Scientist: The target is holo-[acyl-carrier-protein] synthase from Streptococcus uberis.

Target sequence: MIIGHGIDLQEISAVEKAYKRQPRFAQKVLTQKEFDIFEAYKGKRQISYLAGRWSAKEAFAKAMGTGIGNLSFQDIEVLSDEKGKPFINRSPFTGKAWISISHSGDFVQSSVILEEEK

Starting minibinder: MSELVKKILEKLKKEFPQYTDEEVREQFYKISVEVAKEYPNLTDEEKLKLAKDDAWIYLFIYKKNQ

Computed backbone of the complex, before any changes:
């Protein structure tokens, strides 16, 4: 049964400005595994990755119904499989969390669906 | 405590004018407590500067989701 759905839209250029203003932004948003991947990217790809992971975690928080506040970004980890498909590797949700991340121009959008069997 | 705290709060309020003084102060103090717990060996000045940086990040994230 689907128990939650969230979407989030981020402007990549705004994320770049935030990161340049405060580089710790990436460390606060990304888990260590995500941060290692982020550091391996350069230029626009690096910022697009950061924006996508932030968007994904915001969408997750909206799906949980908590929104911004007490949800820790470190408790949500989004990795990619061997084909590059994003998946939620770890989260505070005990059921199945589905995710999709799409990039277009200066924007990235994430969708999260939370599903419980019962 | 102090002139550094006052300068930090003034700067955060200037960058985020949509928040009240109380909202900015509460967020900064909450993060200051967390920084002090996580980094007990930093000097008071180092803790405040790190709290300033982390408060900025939180206020930016909070702004986006209003």
């Amino acid at each position: 049964m689907i128990i939650g759905h969230g979407i989030d839209l981020q402007e990549i250029s705004a994320v770049e400005k935030a990161y340049k203003r405060q580089p710790r932004f990436a460390q606060k948003v990304l888990t260590q595994k995500e941060f290692d991947i982020f550091e391996a990217y350069k230029g626009k790809r690096q910022i697009s990755y950061l924006a996508g992971r932030w968007s994904a975690k915001e969408a997750f928080a909206k799906a949980m119904g908590t929104g911004i506040g007490n949800l820790s970004f470190q408790d949500i980890e989004v990795l990619s499989d061997e084909k590059g498909k994003p998946f939620i590797n770890r989260s505070p949700f005990t059921g199945k969390a589905w995710i999709s991340i799409s990039h277009s121009g200066d924007f990235v959008q994430s969708s999260v669906i939370l599903e419980e069997e019962k | 405590m102090s002139e550094l705290v006052k300068k930090i709060l003034e700067k955060l309020k200037k960058e985020f004018p949509q928040y009240t003084d109380e909202e900015v102060r509460e967020q900064f103090y909450k993060i200051s407590v967390e920084v002090a717990k996580e980094y007990p060996n930093l000097t008071d000045e180092e803790k405040l500067k790190l709290a300033k940086d982390d408060a900025w990040i939180y206020l930016f994230i909070y702004k986006k989701n209003q």

Every structure and binding outcome here is computed rather than measured.

What do the binder edits D53M and F60L do?

Colleague: They are predicted to be strongly deleterious. In the starting binder, Asp53 hydrogen-bonds to target Gln22, and Phe60 rests against target Ala18, Phe25 and Trp54. The variant has no reliable placement, perhaps because it gives up both a polar partner and an aromatic ring. The starting design remains the current lead.

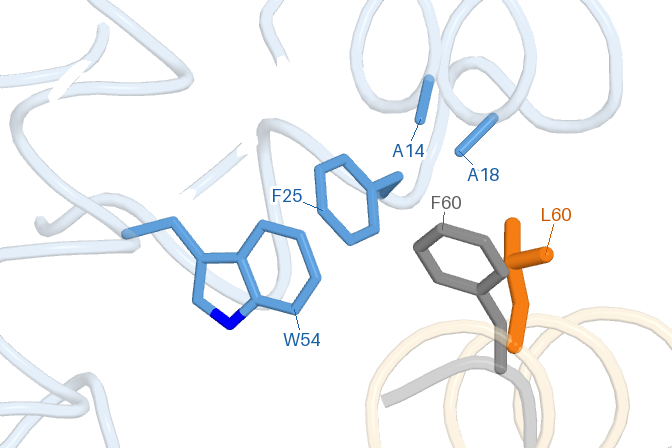
F60L overlaid on the earlier pose near target Ala18, Phe25 and Trp54, with the old side chain gray, the new one orange and target residues blue. Here and below, any dashes link polar atoms that lie close in one sampled model; a bond that most other predictions lack is treated as absent in the text.

Scientist: What about W56Y, I57Q and Y62F?

Colleague: That set is predicted to be highly deleterious, leaving the binding mode uncertain. Binder Trp56 normally covers target Ala18, Arg21 and Gln22, Ile57 meets target Gln22, Arg24, Phe25 and Lys28, and Tyr62 touches target Ile68. Glutamine may be too polar to replace that isoleucine.

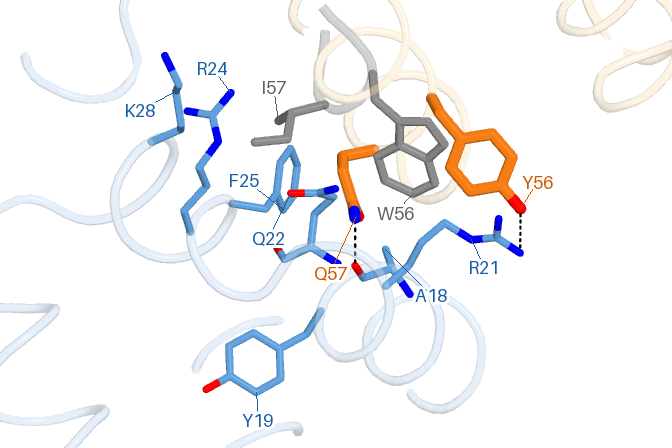
I57Q and W56Y beside target Ala18, Arg21, Gln22 and Phe25.

Scientist: And E15W, L50Q, D54E and I61Y?

Colleague: Strongly deleterious in the prediction, with no dependable pose. The edits disturb salt bridges from binder Glu15 to target Arg21 and from binder Asp54 to target Arg24 and Lys28, plus binder Leu50's contact with Arg24. Tyrosine may also crowd Ile61's place among target Phe25, Trp54, Ile68 and Phe73.

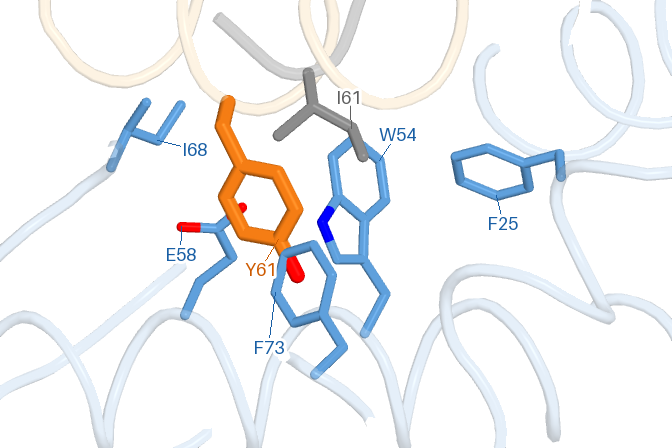
I61Y overlaid on the earlier pose among target Phe25, Trp54, Ile68 and Phe73.

Scientist: How do E15Q, W56A, I61V and N65R fare?

Colleague: They are predicted to be severely deleterious, and the complex is unresolved. Glutamine removes the charge facing target Arg21, while alanine and valine shrink the binder's nonpolar face. Any of these could matter, and their effects can't be separated from that of N65R.

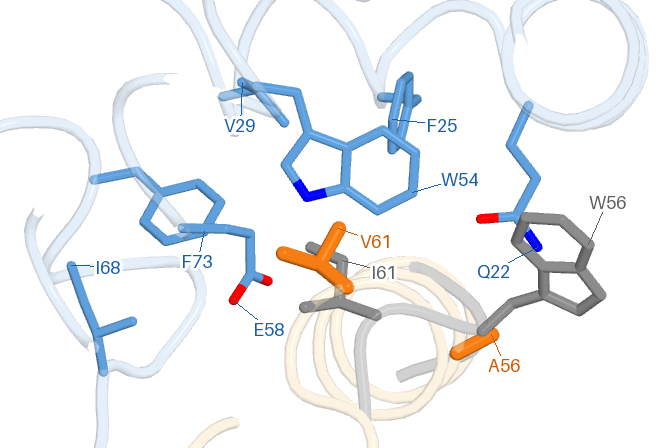
I61V and W56A with target Gln22, Phe25, Trp54 and Phe73.

Scientist: Suppose the edits are E15H, W56Y and I57N.

Colleague: A strongly deleterious effect is predicted, again without a trustworthy pose. Asparagine puts a polar amide where binder Ile57 meets target Phe25, which plausibly costs hydrophobic packing. The binder also loses the acid and the broad indole ring beside target Arg21.

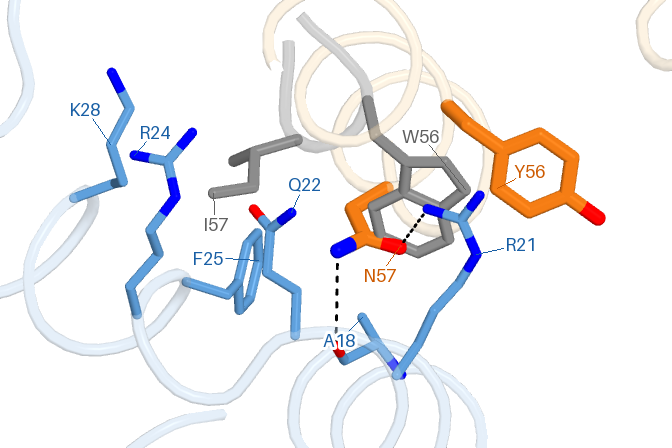
I57N and W56Y near target Arg21, Gln22, Arg24 and Phe25.

Scientist: What happens with D54Y, F60H and Y62L?

Colleague: The variant is predicted to be highly deleterious and can't be placed reliably. Tyrosine lacks the charge that pairs binder Asp54 with target Arg24 and Lys28, and histidine is probably too polar for the surface under binder Phe60.

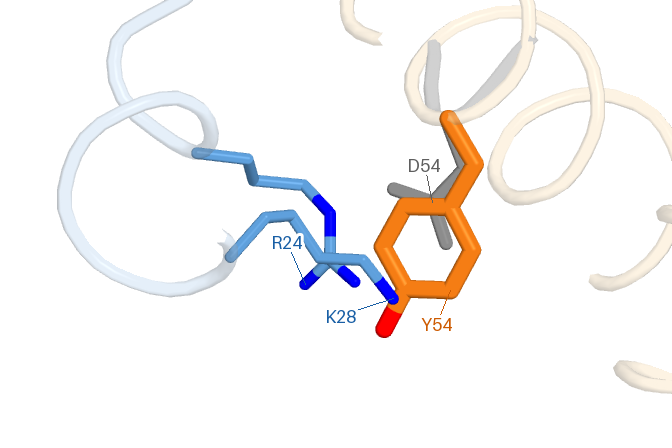
D54Y overlaid on the earlier pose beside target Arg24 and Lys28.

Scientist: And Y62W with N65R?

Colleague: That pair is predicted to be beneficial, and both edits enter the current lead. Binder Asn65's hydrogen bond to target Glu58 becomes an Arg65 salt bridge, with contact to target Ile68 retained. Binder Trp62 has no lasting target contact, whereas tyrosine touched Ile68. The charge pairing may explain the gain, but neither edit is tested alone.

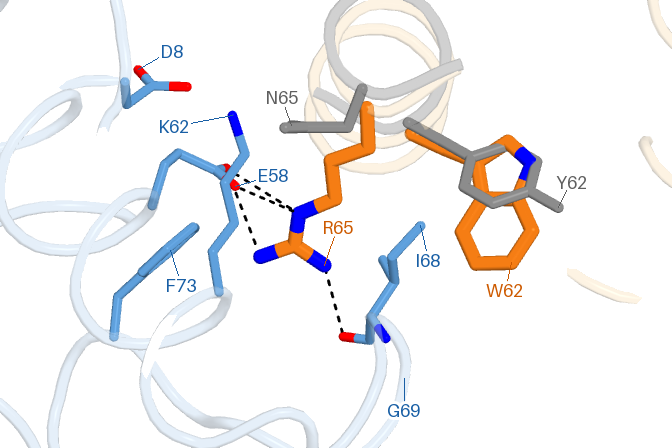
N65R and Y62W near target Glu58 and Ile68.

Scientist: From there, what do E26K, Y58D and I61L do?

Colleague: They are predicted to be deleterious, so they aren't kept. Binder Leu61 meets target Phe25, Trp54 and Phe73 just as isoleucine does, and binder positions 26 and 58 have no persistent target contact before or after. The contacts don't explain the decline.

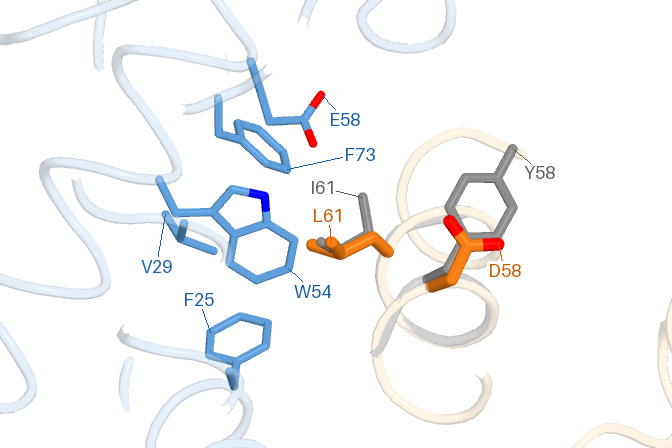
I61L and Y58D with target Phe25, Trp54 and Phe73.

Scientist: How about V5I, K11D, K49Q and F60Y?

Colleague: Together they are predicted to be beneficial, making this the current lead. Binder Tyr60 keeps the ring contacts with target Ala18, Phe25 and Trp54 and adds a hydrogen bond to the backbone of target Ala14. That is a plausible contribution, although the other edits, which make no steady target contact, could act through the binder's fold or charge.

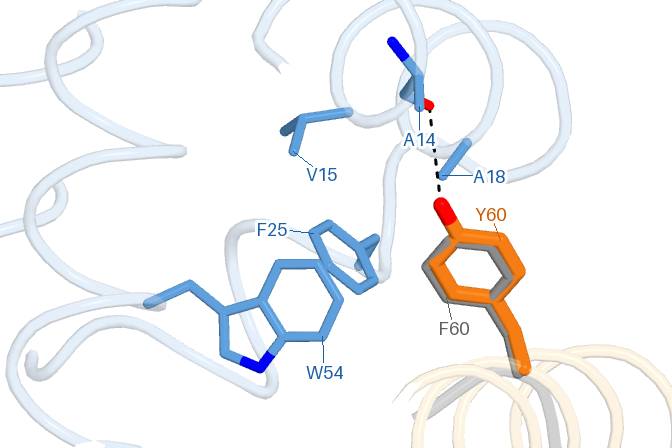
F60Y beside target Ala14, Ala18, Phe25 and Trp54.

Scientist: What follows from I61T and K64A?

Colleague: The prediction is strongly deleterious. Binder Thr61 keeps target Trp54 and Phe73 but loses Phe25, and binder Ala64 gives up lysine's contact with Trp54. The binder shifts, breaking its Tyr60 hydrogen bond and Arg65 salt bridge. Smaller side chains seem to leave the aromatic patch poorly covered.

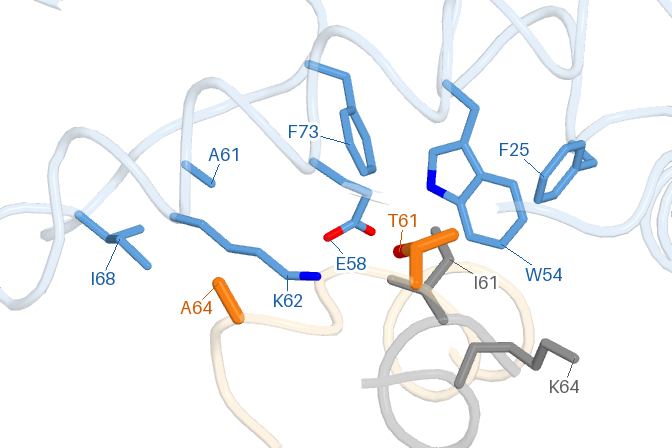
I61T and K64A near target Phe25, Trp54 and Phe73.

Scientist: Take E15Y, L50K, W56E and R65F.

Colleague: These are predicted to be severely deleterious, with no credible docking arrangement. The binder loses the charges that pair with target Arg21 and Glu58, along with its Trp56 ring. Binder Lys50 might also repel target Arg24, where leucine simply packs.

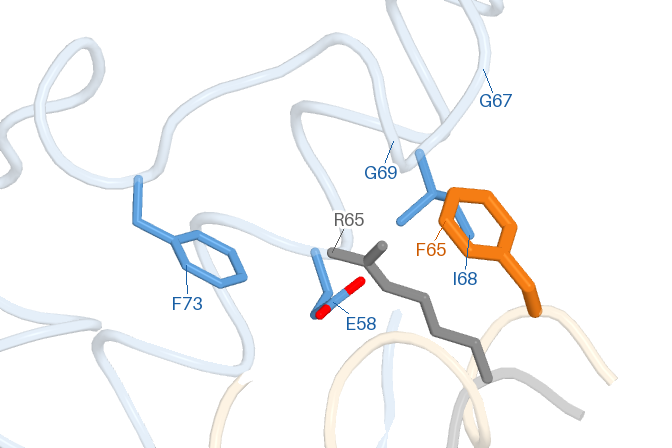
R65F overlaid on the earlier pose near target Glu58 and Ile68.

Scientist: What about I61W and K64L?

Colleague: They are predicted to be highly deleterious. Binder Leu64 still touches target Trp54. Binder Trp61 leaves target Phe25, reaches target Lys57, Ala61 and Leu71, and hydrogen-bonds to target Glu58. The binder moves and gains other contacts, but its Asp53 loses target Gln22 and its Ile57 loses target Arg24. The bulky ring may be pushing the helix out of its seat, so new contacts needn't mean a better fit.

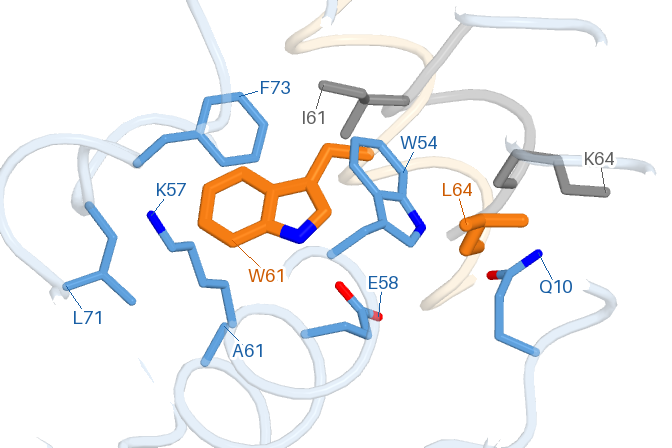
I61W and K64L among target Trp54, Lys57, Glu58 and Phe73.

Scientist: And Q18E, I57V and R65N?

Colleague: This variant is predicted to be beneficial and becomes the current lead. Binder Val57 keeps isoleucine's partners, and position 18, in a binder loop, stays off the target. Binder Asn65 returns to a hydrogen bond with target Glu58, giving up the salt bridge and target Ile68, and Tyr60 loses its bond to target Ala14. These contacts don't account for the gain, but they suggest that neither lost bond is essential.

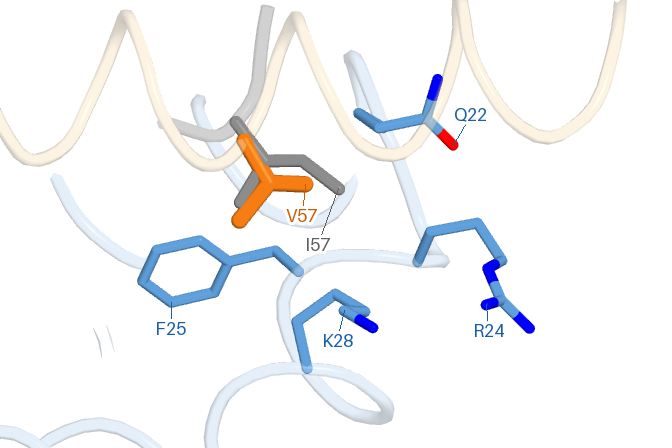
I57V beside target Gln22, Arg24, Phe25 and Lys28.

Scientist: What do E38K and Y58D change?

Colleague: Their effect is predicted to be neutral, so the current lead stands. Binder Tyr58 now leans on target Lys28, and aspartate there forms a salt bridge instead. However, binder Asp54 loses its own bridge to that lysine, so the changes may cancel. Binder position 38 has no steady target contact either way.

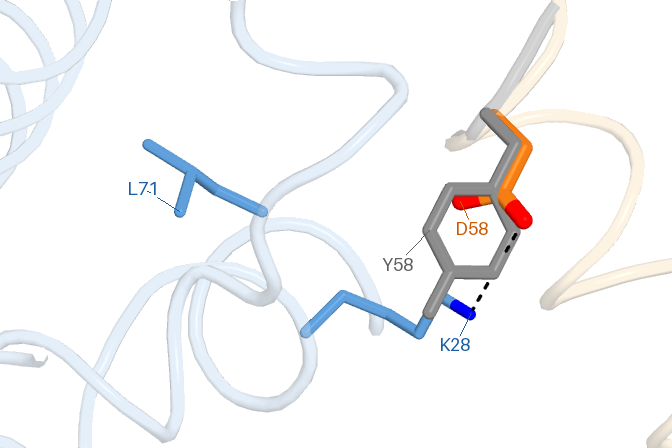
Y58D with target Lys28 and Leu71.

Scientist: How does a variant with E15I, Y58H, K64G and N65G do?

Colleague: It is predicted to be strongly deleterious. In that order, the edits remove the salt bridge to target Arg21, packing against target Lys28 and Trp54, and the hydrogen bond to target Glu58. Adjacent glycines may also fray the end of the binder's third helix.

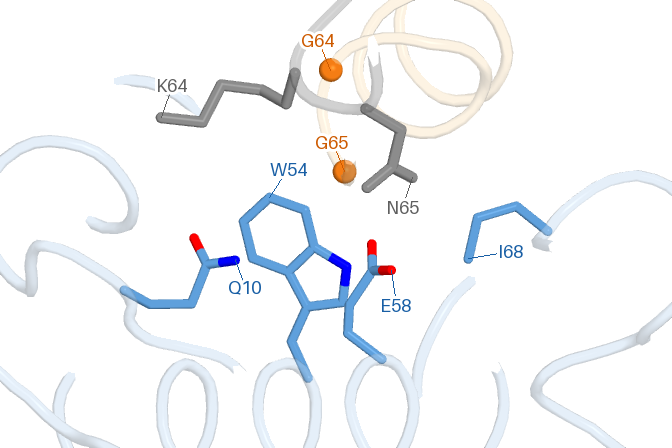
N65G and K64G near target Gln10, Trp54, Glu58 and Ile68.

Scientist: And L50R with V57E?

Colleague: A severely deleterious result is predicted, with the binder's placement uncertain. Arginine replaces the leucine against target Arg24, bringing like charges together. Binder Glu57 would have basic neighbours, but burying its charge where valine meets target Phe25 is probably costly.

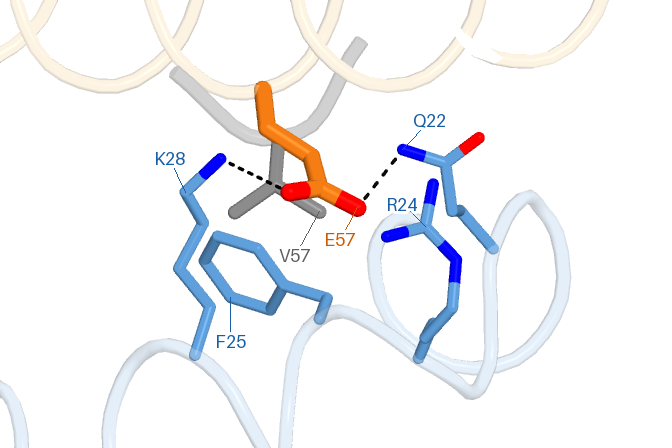
V57E beside target Gln22, Arg24, Phe25 and Lys28.

Scientist: What about Y58W and I61M?

Colleague: The pair is predicted to be deleterious. Binder Trp58 loses tyrosine's contact with target Lys28 and only grazes target Gly69. Binder Met61 keeps its aromatic neighbours and adds target Val29. The lost packing or methionine's greater flexibility could outweigh that addition.

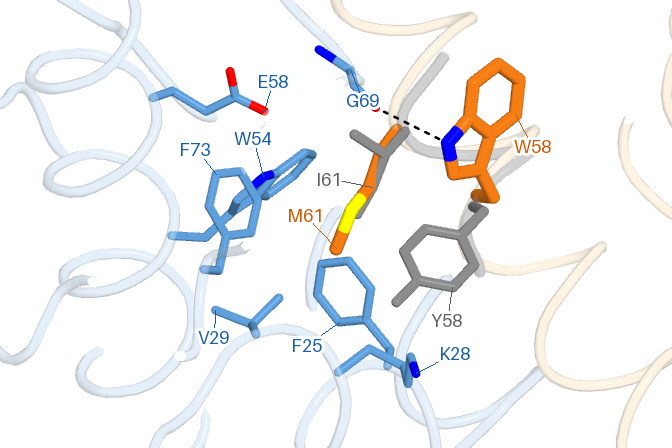
I61M and Y58W with target Phe25, Lys28, Val29, Trp54 and Gly69.

Scientist: Suppose the edits are Y58I and Y60I.

Colleague: Those are predicted to be highly deleterious. Binder Ile58 scarcely reaches target Lys28, while Ile60 loses target Ala18 and only brushes Phe25 and Trp54. Binder Val57 also loses target Arg24, and Ile61 loses target Phe25. Isoleucine apparently lacks the reach and flat surface of the rings.

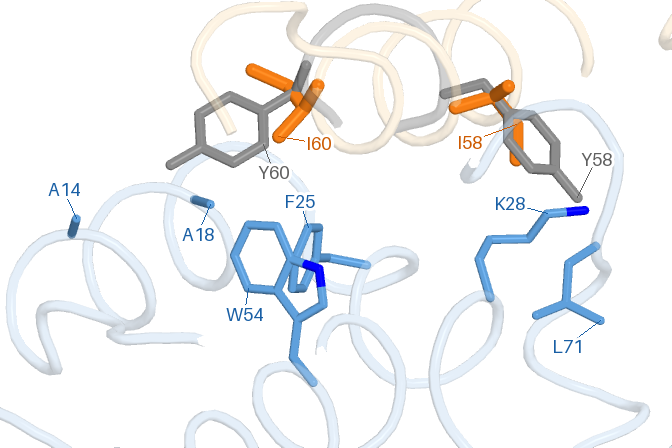
Y60I and Y58I near target Ala18, Phe25, Lys28 and Trp54.

Scientist: How do E15I, V57L and Y60R fare?

Colleague: They are predicted to be strongly deleterious, and no convincing pose emerges. Binder Ile15 can't form a salt bridge with target Arg21, and Arg60 brings charge to target Phe25 and Trp54. Leucine branches differently from valine and may fit position 57 poorly, though that isn't isolated.

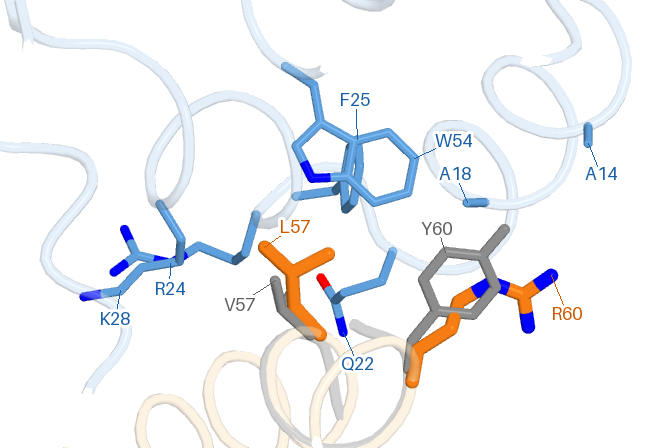
V57L and Y60R overlaid on the earlier pose near target Ala18, Gln22, Phe25 and Trp54.

Scientist: Which design is best overall?

Colleague: The current lead, whose predicted interface is confident and far better than the starting one. It carries V5I, K11D, Q18E, K49Q, I57V, F60Y and Y62W, with position 65 back to asparagine.

Final sequence: MSELIKKILEDLKKEFPEYTDEEVREQFYKISVEVAKEYPNLTDEEKLQLAKDDAWVYLYIWKKNQ

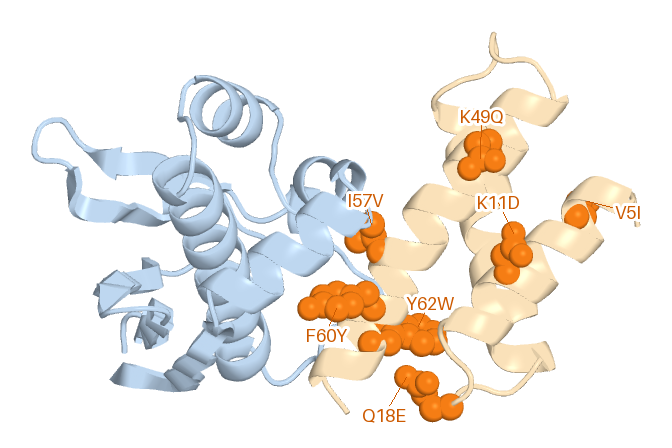
The final complex, with the target pale blue, the binder pale orange and side chains that differ from the start as orange spheres.

Scientist: So what does this target want from a binder?

Colleague: The predictions favor a helix with a closely fitted nonpolar face, though the grouped edits make each preference an inference. That means binder Trp56 over target Ala18, Arg21 and Gln22, and valine or isoleucine at 57 beside target Phe25. It also means tyrosine or phenylalanine at 60 against target Ala18, Phe25 and Trp54, and isoleucine at 61 among target Phe25, Trp54 and Phe73.

Around that core, they favor binder acids at 15 and 54 facing target Arg21, Arg24 and Lys28, Asp53 bonding to target Gln22, and asparagine or arginine at 65 for target Glu58. Binder Leu50, Tyr58 and Lys64 add packing at the edges, and aspartate can be tolerated at 58.

They disfavor variants that put polar or charged side chains at 57, replace the six-membered ring at 60, resize or reshape Ile61, or strip away the surrounding charge pairs and the side chains at the helix end.